Substitutions in a nanobody against a putative pterin-4-alpha-carbinolamine dehydratase

The target is a putative bacterial pterin-4-alpha-carbinolamine dehydratase.

Target sequence: MLDELRCEACSAGAIGLTSEEQQQLLSELDGWALIHRDGIAQLEKRYRFKNFKQAWAFSNQIAELAEQEFHHPAILLEWGNVTVTWWSHSIKGLHKNDFICAAKCDALT

Starting nanobody, numbered sequentially rather than by an antibody scheme: QVKLQQSGGGLVQPGGSLRLSCAASESSFIIYSAGWYRQAPGNQRELVATINRGGRTKYADSVKGRFTISRDNAKNTVYLQMNNLEPGDTAVYYCNLLVKDTLGVLKFYWGQGTQVTVSS

Computed backbone of the complex, before any changes:
């Protein structure tokens, strides 16, 4: 399972994923979308909750995960929703780490 | 170094069946993700089926109900059982495996390709 892996160091010279590799790894996730924002491929999911307090607690779990893996997403906290967006800034695109961290996010629920 | 060996394939009549295999060279390697792809002449390579380490599968709509991806972890081998084959299934089939080697390095590897021809 992807969520069992650890994020690797990702420098500016790291090799990103081909579109075929992205599609294969996306198939291992549920509810994640491959999007492009400002020309950068990103991996995004919205999690729904009963209220703000539950969403807030989940967003804190995502922040702790990001610190543990030293890989950080965008986190949008709204009443009843948390939207999590992963990409690798150093390569301006998607890396294995983004899919690993997405799987770890799902494992929190 | 990880090496993949594909086998199976060949010429078959419409309605027939074939089983493709894709094996990693060492039993100590760990396959985290496996995909089967196909490429017909003049077309882009397309994802046909995937299986993760937990055994969850996904299929392209064009092959659902006819193709089955499976894995044998003891043999480090991934299979594609193709039933009720149609002329439109004619293509070179490739496996692509996400493999963790004995040094802990996690990379994608492509098989060499196997021709499948469905013709009366």
């Amino acid at each position: 399972m992807l969520d069992e892996l650890r994020c690797e160091a990702c420098s500016a010279g790291a090799i990103g994923l081909t579109s075929e590799e992205q599609q294969q790894l996306l198939s291992e996730l549920d509810g994640w979308a491959l999007i492009h924002r400002d020309g950068i491929a990103q991996l995004e999911k919205r999690y729904r909750f009963k209220n703000f307090k539950q969403a807030w607690a989940f967003s804190n779990q995502i922040a702790e995960l990001a610190e543990q893996e030293f890989h950080h997403p965008a986190i949008l906290l709204e009443w009843g929703n948390v939207t999590v967006t992963w990409w690798s800034h150093s390569i301006k695109g998607l890396h294995k780490n983004d899919f690993i961290c997405a799987a770890k996010c799902d494992a929190l629920t | 170094q990880v090496k993949l060996q594909q086998s199976g394939g060949g010429l078959v009549q419409p309605g027939g069946s074939l089983r493709l295999s894709c094996a990693a060279s060492e039993s100590s390697f760990i396959i985290y993700s496996a995909g089967w792809y196909r490429q017909a002449p003049g077309n882009q390579r397309e994802l046909v089926a995937t299986i993760n380490r937990g055994g969850r599968t996904k299929y392209a709509d064009s092959v659902k109900g006819r193709f089955t991806i499976s894995r044998d972890n003891a043999k480090n081998t991934v299979y594609l059982q193709m039933n009720n084959l149609e002329p439109g299934d004619t293509a070179v089939y490739y496996c692509n495996l996400l493999v963790k080697d004995t040094l802990g390095v996690l990379k994608f590897y492509w098989g060499q390709g196997t021709q499948v021809t469905v013709s009366s």

All structures and outcomes here are computed predictions, and no binding has been measured.

1. The first mutant is G54Y+V105R. Binder G54, in CDR2, only grazes target M1, and binder V105, in CDR3, has no lasting contact. Predicted affinity turns out much lower than that of the starting design, which is kept. The mutant cannot be placed on the target with confidence, so no contacts explain the loss. Both substitutions add bulk, but this pair alone cannot show whether either is at fault.

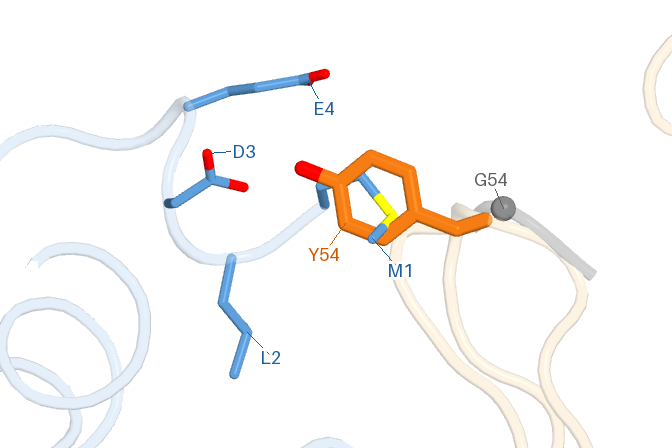
G54Y, laid onto the earlier design's pose near target M1, L2, D3 and E4, with the old side chain gray, the new one orange and target residues blue. Here and below, any dashes link polar atoms that lie close in one sampled model; the description keeps to bonds found in a majority of the models.

2. N52S+L98N changes binder N52 in CDR2, which rests against target E28, and binder L98 in CDR3, which brushes target L2 and L25. The pair seems to diminish predicted affinity sharply, and the starting design stays. Again there is no reliable pose. A polar asparagine may be a poor neighbor for the target's leucines, though shortening residue 52 could also be responsible.

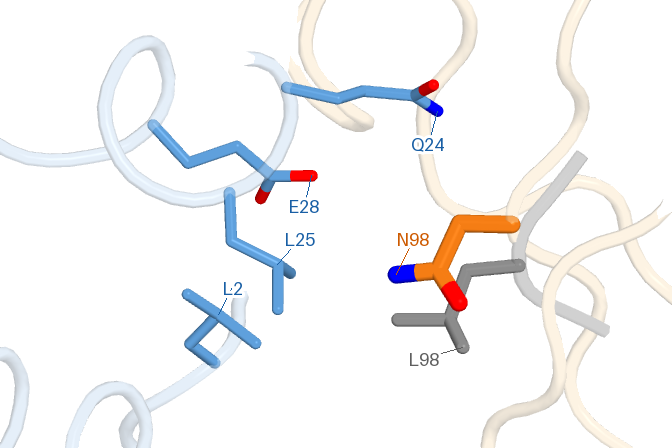
L98N with target L2, Q24, L25 and E28.

3. R53S+G54Y+V105R repeats the first mutant and also replaces binder R53, which forms a salt bridge with target E4. The modelled effect on binding is favorable, and this becomes the best design so far. Binder S53 hydrogen-bonds to target E28 through both backbone and side chain, Y54 lies against target M1, and R105 against target E8. Binder Y32 shifts from target L5 to M1, and binder N52 gains a hydrogen bond to the backbone of target S27. Only R53S separates this mutant from the first, so it makes the difference in this background. A small polar residue probably lets CDR2 settle against the helix carrying target E28, which appears to be worth more than the salt bridge.

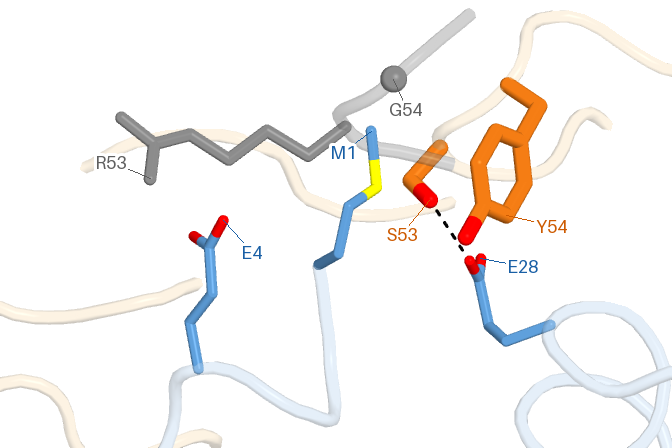
R53S and G54Y with target M1, E4 and E28.

4. N52Y+L106Y puts large rings at two contact points. Binder N52 touches target S27 and bonds to its backbone, while binder L106, in CDR3, touches target L5 and makes a backbone hydrogen bond to target K96. With the pair introduced, computed affinity falls steeply, and mutant 3 remains the best design so far. No dependable pose emerges. Either tyrosine could be too large for its site, and the two effects cannot be separated.

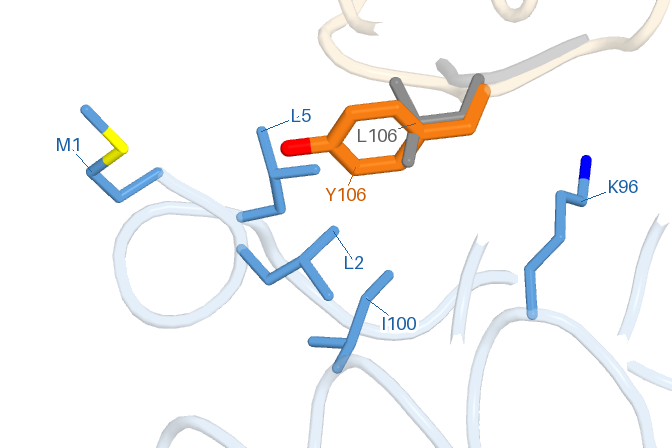
L106Y, laid onto the earlier design's pose, with target M1, L2, L5, K96 and I100.

5. Y32I+S53R+R105V undoes two earlier substitutions and removes a CDR1 aromatic. Binder Y32 covers target M1 and L2 and bonds to their backbone, S53 bonds to target E28, and R105 touches target E8. The prediction is a probable severe impairment, with no trustworthy pose, so mutant 3 is kept. As in the first mutant, R53 sits beside Y54 in the binder, which may be a poor combination. Isoleucine also lacks the reach and hydroxyl of Y32, so the cause is uncertain.

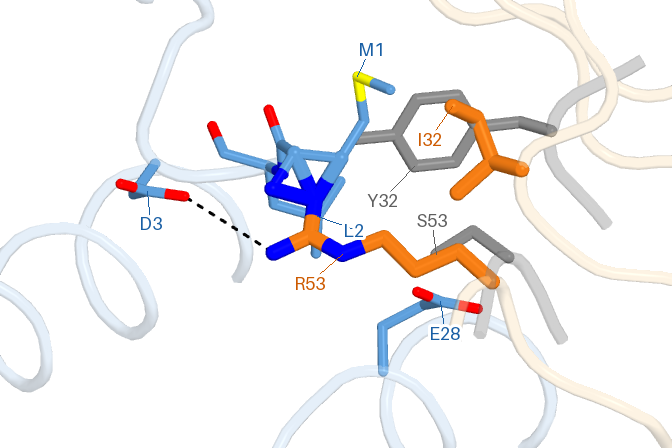
S53R and Y32I with target M1, L2, D3 and E28.

6. K100A+K107D replaces two lysines in the binder's CDR3. K100 has only a faint contact with target L5, and K107 with target K96. Predicted affinity turns out higher, and both substitutions are carried forward. Binder A100 now sits against target L5, and D107 forms a salt bridge with target K96. Binder Y32 regains target L5, and binder S33 engages target Q24 more closely. A small nonpolar side chain plausibly suits the leucine, and the charge reversal may turn repulsion into attraction, but neither is tested alone.

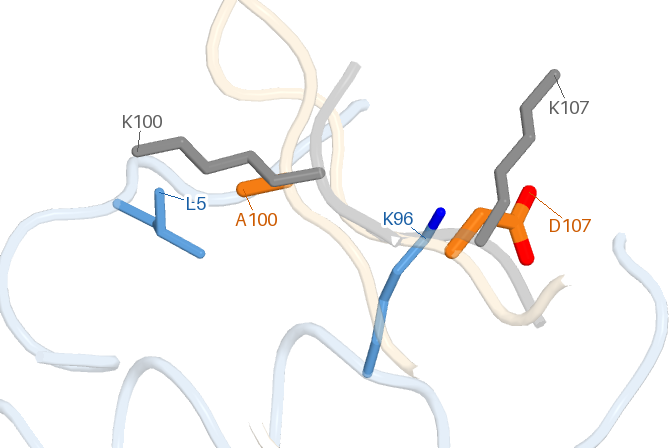
K100A and K107D with target L5 and K96.

7. N96L+R105Y+D107Y makes CDR3 less polar. Binder N96 hydrogen-bonds to target Q24, R105 by now only skims target E8, and D107 pairs with target K96. The combination seems to leave predicted affinity about intact, and mutant 6 remains the best design so far. Binder L96 lies against target E20, E21 and Q24, and Y105 against target R6 and E8, while Y107 finds no regular partner. The added packing may roughly offset the lost hydrogen bonds and salt bridge.

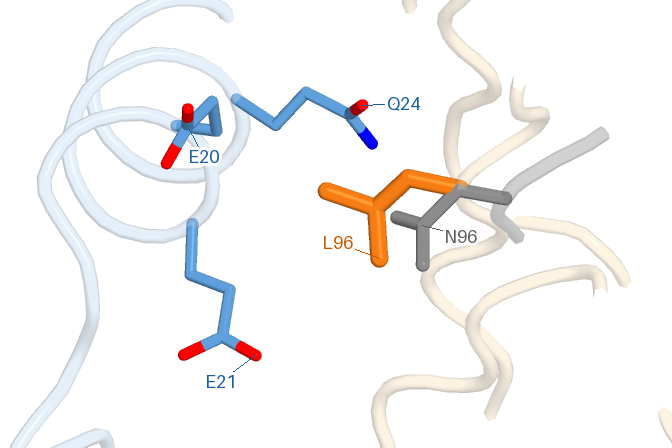
N96L with target E20, E21 and Q24.

8. S33F+L106F changes two well-connected binder residues. S33, in CDR1, hydrogen-bonds to target Q24 and E28. L106 nestles among target L5, K96 and I100, with backbone bonds to target E8 and K96. The modelled effect on binding is strongly detrimental, and mutant 6 stays. Binder F33 still touches target Q24 but makes none of the serine's hydrogen bonds. F106 keeps the same packing partners but loses the bond to target E8. Binder Y32 and N52 also lose packing on target E28 and S27, suggesting that the extra bulk pushes the binder off the helix.

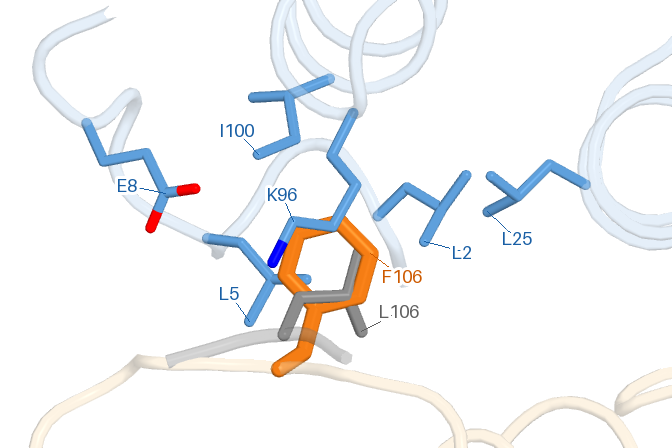
L106F with target L2, L5, E8, L25, K96 and I100.

9. Y54F+L98F alters binder Y54, which rests on target M1, and binder L98, which rests on target L25. With these substitutions, computed affinity falls, so neither is kept. Binder F54 still meets target M1, F98 spreads over target E21, Q24 and L25, and binder R45 gains a salt bridge with target E20. These contacts do not explain the decline, a reminder that touching more residues need not mean fitting better.

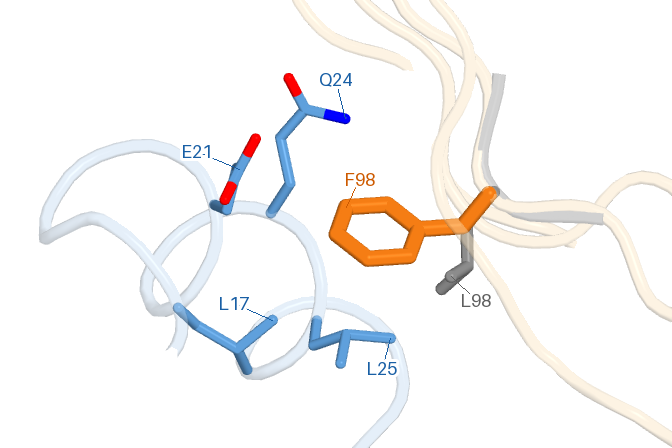
L98F with target L17, E21, Q24 and L25.

10. F29I+G104R changes binder F29, a CDR1 residue with no persistent target contact, and binder G104, a CDR3 residue that grazes target L5 and E8. The model indicates a probable improvement, making this the best design so far. Binder R104 lays its long side chain against target L5 and hydrogen-bonds to the backbone of target E4, and binder R45 pairs with target E20. Binder I29 stays away from the target. The arginine offers the more visible explanation, but an indirect effect of I29 on the shape of CDR1 cannot be excluded.

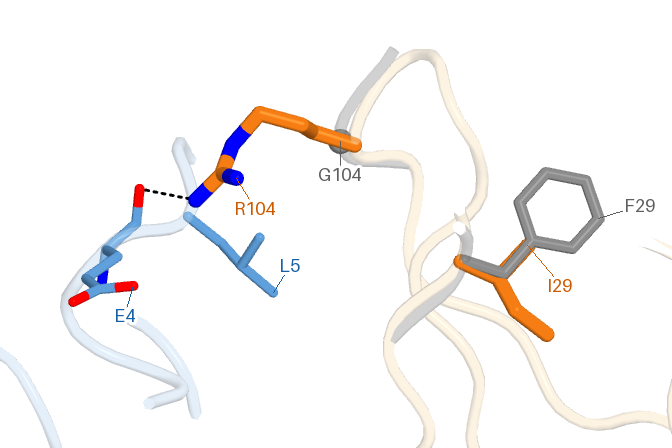
G104R and F29I with target E4 and L5.

11. N96M+L106Y+F108L reworks the binder's CDR3. N96 bonds to target Q24, L106 sits among target L5, K96 and I100, and F108 covers target E21, Q24 and L25. Predicted affinity turns out far lower, and mutant 10 is kept. Binder M96 touches target E21 and Q24. Y106 adds bonds to the backbone of target K96 and N97 but, like F106 before it, loses the one to target E8. Binder L108 reaches only target E21, and binder Y32 and S33 each lose a hydrogen bond. The new contacts apparently cannot make up for poorer coverage of the helix and a loosened CDR1.

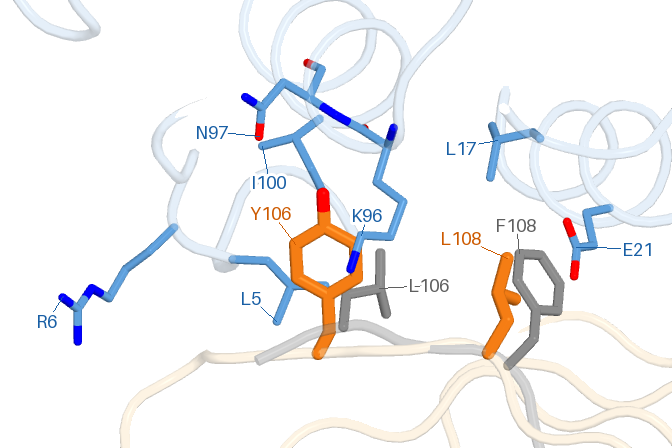
L106Y and F108L with target L5, R6, L17, E21, K96, N97 and I100.

12. S28D+G35V changes two CDR1 positions. Binder S28 makes no sustained contact, and binder G35 hardly reaches target Q24. The pair seems to enhance predicted affinity and becomes the best design so far. Binder V35 packs against target Q24, and binder S33 and N96 each gain a backbone hydrogen bond to that glutamine, while binder Y37 loses its bond to it. Valine probably fills a gap left by glycine. Binder D28 remains out of contact, and its share in the gain is unknown.

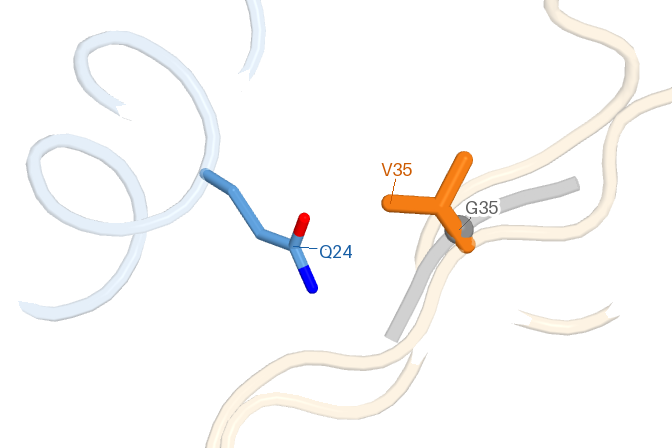
G35V with target Q24.

13. S33H+N96Q enlarges two binder residues that hydrogen-bond to target Q24 through both backbone and side chain. S33 also bonds to target E28. The modelled effect on binding is detrimental, and mutant 12 stays. Binder H33 keeps the bond to target E28 and adds one to target S27, but now only packs against target Q24. Binder Q96 keeps its side-chain bond to that residue and loses the backbone one. Both replacements are polar, so size is the likely problem: shorter side chains may let the binder's backbone approach more closely.

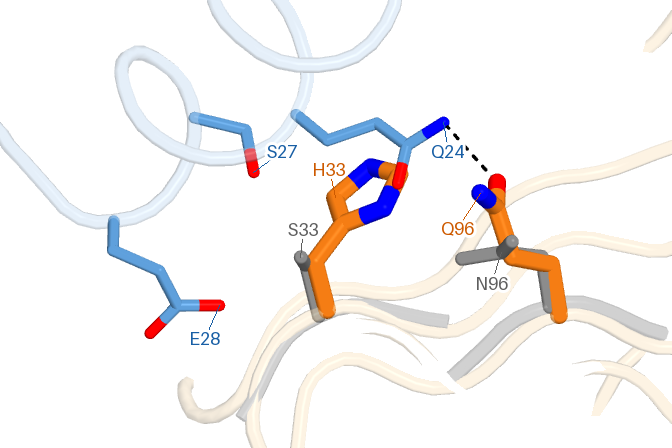
S33H and N96Q with target Q24, S27 and E28.

14. Y32E+A100Y removes one tyrosine and adds another. Binder Y32 spans target M1, L2, L5 and E28 and bonds to the backbone of M1, while binder A100 touches target L5. With the pair introduced, computed affinity drops sharply, and mutant 12 is kept. Binder E32 retains only its contacts with target M1 and brings a negative charge close to target E28. Binder Y100 gains no partner beyond target L5, and binder S33 loses several hydrogen bonds. Lost aromatic packing and charge repulsion are plausible causes, though crowding by Y100 may contribute.

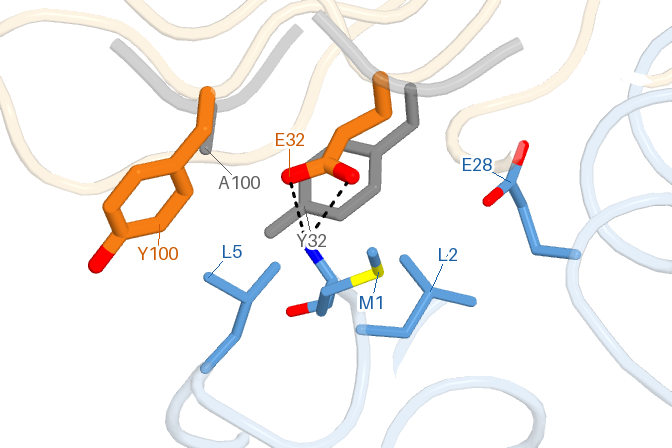
Y32E and A100Y with target M1, L2, L5 and E28.

15. Y32E+F108L replaces two binder aromatics, Y32 over the target's N-terminus and E28, and F108 over target E21, Q24 and L25. The prediction is a probable major impairment, leaving mutant 12 in place. There is no credible pose to inspect. Each substitution has already reduced packing in another mutant, so together they may remove too much of the interface.

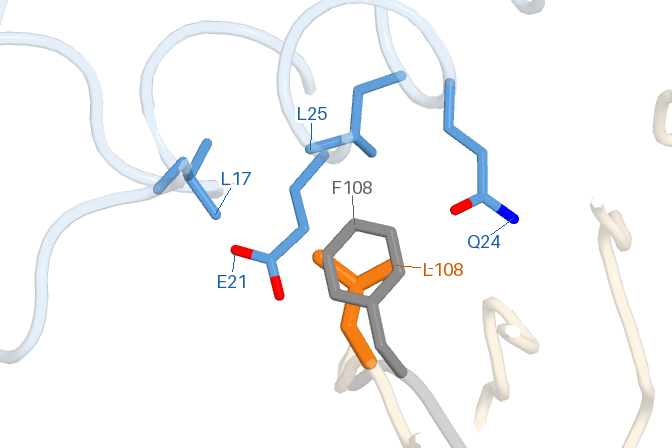
F108L with target L17, E21, Q24 and L25.

16. L98P+L106K+F108Y alters three hydrophobic residues in the binder's CDR3. L98 touches target L25, L106 lies among target L2, L5, K96 and I100, and F108 covers target E21, Q24 and L25. Predicted affinity turns out much lower, and the mutant is dropped. With no reliable pose, the reasons are conjecture. Proline may distort the strand, lysine would put a positive charge among nonpolar residues and near target K96, and tyrosine adds a hydroxyl that may not fit.

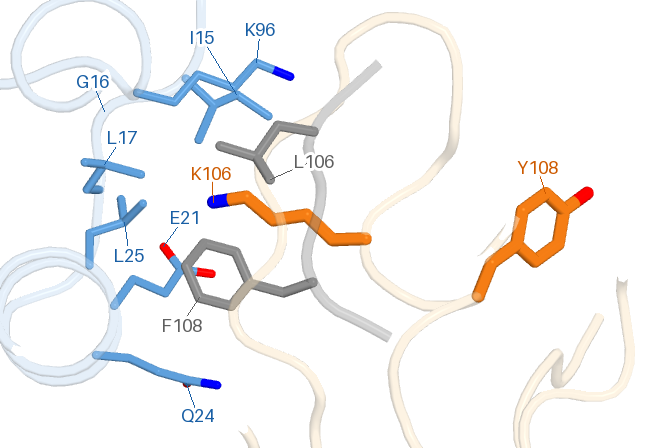
L106K and F108Y, laid onto the earlier design's pose, with target I15, G16, L17, E21, Q24, L25 and K96.

The best design overall is mutant 12, which is predicted to bind far better than the starting nanobody and has a confidently modelled interface. It carries S28D+F29I+G35V+R53S+G54Y+K100A+G104R+V105R+K107D.

Final sequence: QVKLQQSGGGLVQPGGSLRLSCAASESDIIIYSAVWYRQAPGNQRELVATINSYGRTKYADSVKGRFTISRDNAKNTVYLQMNNLEPGDTAVYYCNLLVADTLRRLDFYWGQGTQVTVSS

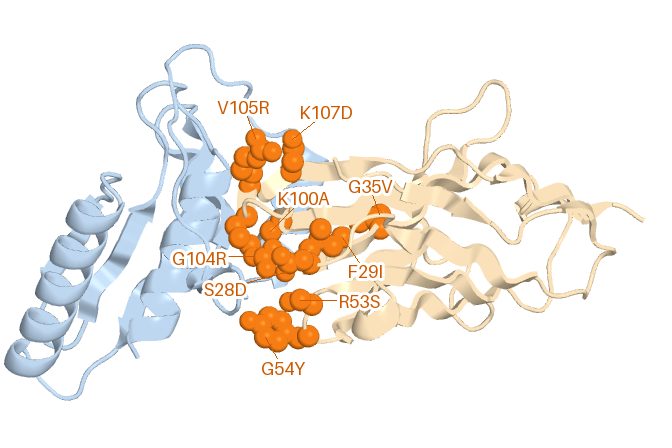
The final complex, with the target pale blue, the binder pale orange and side chains that differ from the start shown as orange spheres.

Along the target helix from E20 to E28, the predictions favor compact side chains and close hydrogen bonding. Binder S33 and N96 bond to target Q24, with V35 packed beside it, although leucine at binder position 96 is tolerated in one combination. Binder N52 and S53 bond to target S27 and E28, and framework residues Y37 and R45 meet target E20.

Around the target's nonpolar residues, the predictions favor hydrophobic side chains of matching size. That means binder Y32 and Y54 over the N-terminus, L98 and F108 at target L25, A100 at target L5, and L106 among target L2, L5, K96 and I100. Binder R104 and R105 lie against target L5 and E8. An acid at binder position 107 is also carried forward, though its salt bridge with target K96 is not a steady feature of the final model.

The predictions disfavor bulky residues at binder positions 33 and 106, loss of the aromatics at 32 and 108, an acid facing target E28, and R53 alongside Y54. Replacements of binder N52 and L98 also appear only in mutants predicted to bind less well. Most of these preferences rest on combined substitutions, and only R53S is isolated by a direct comparison.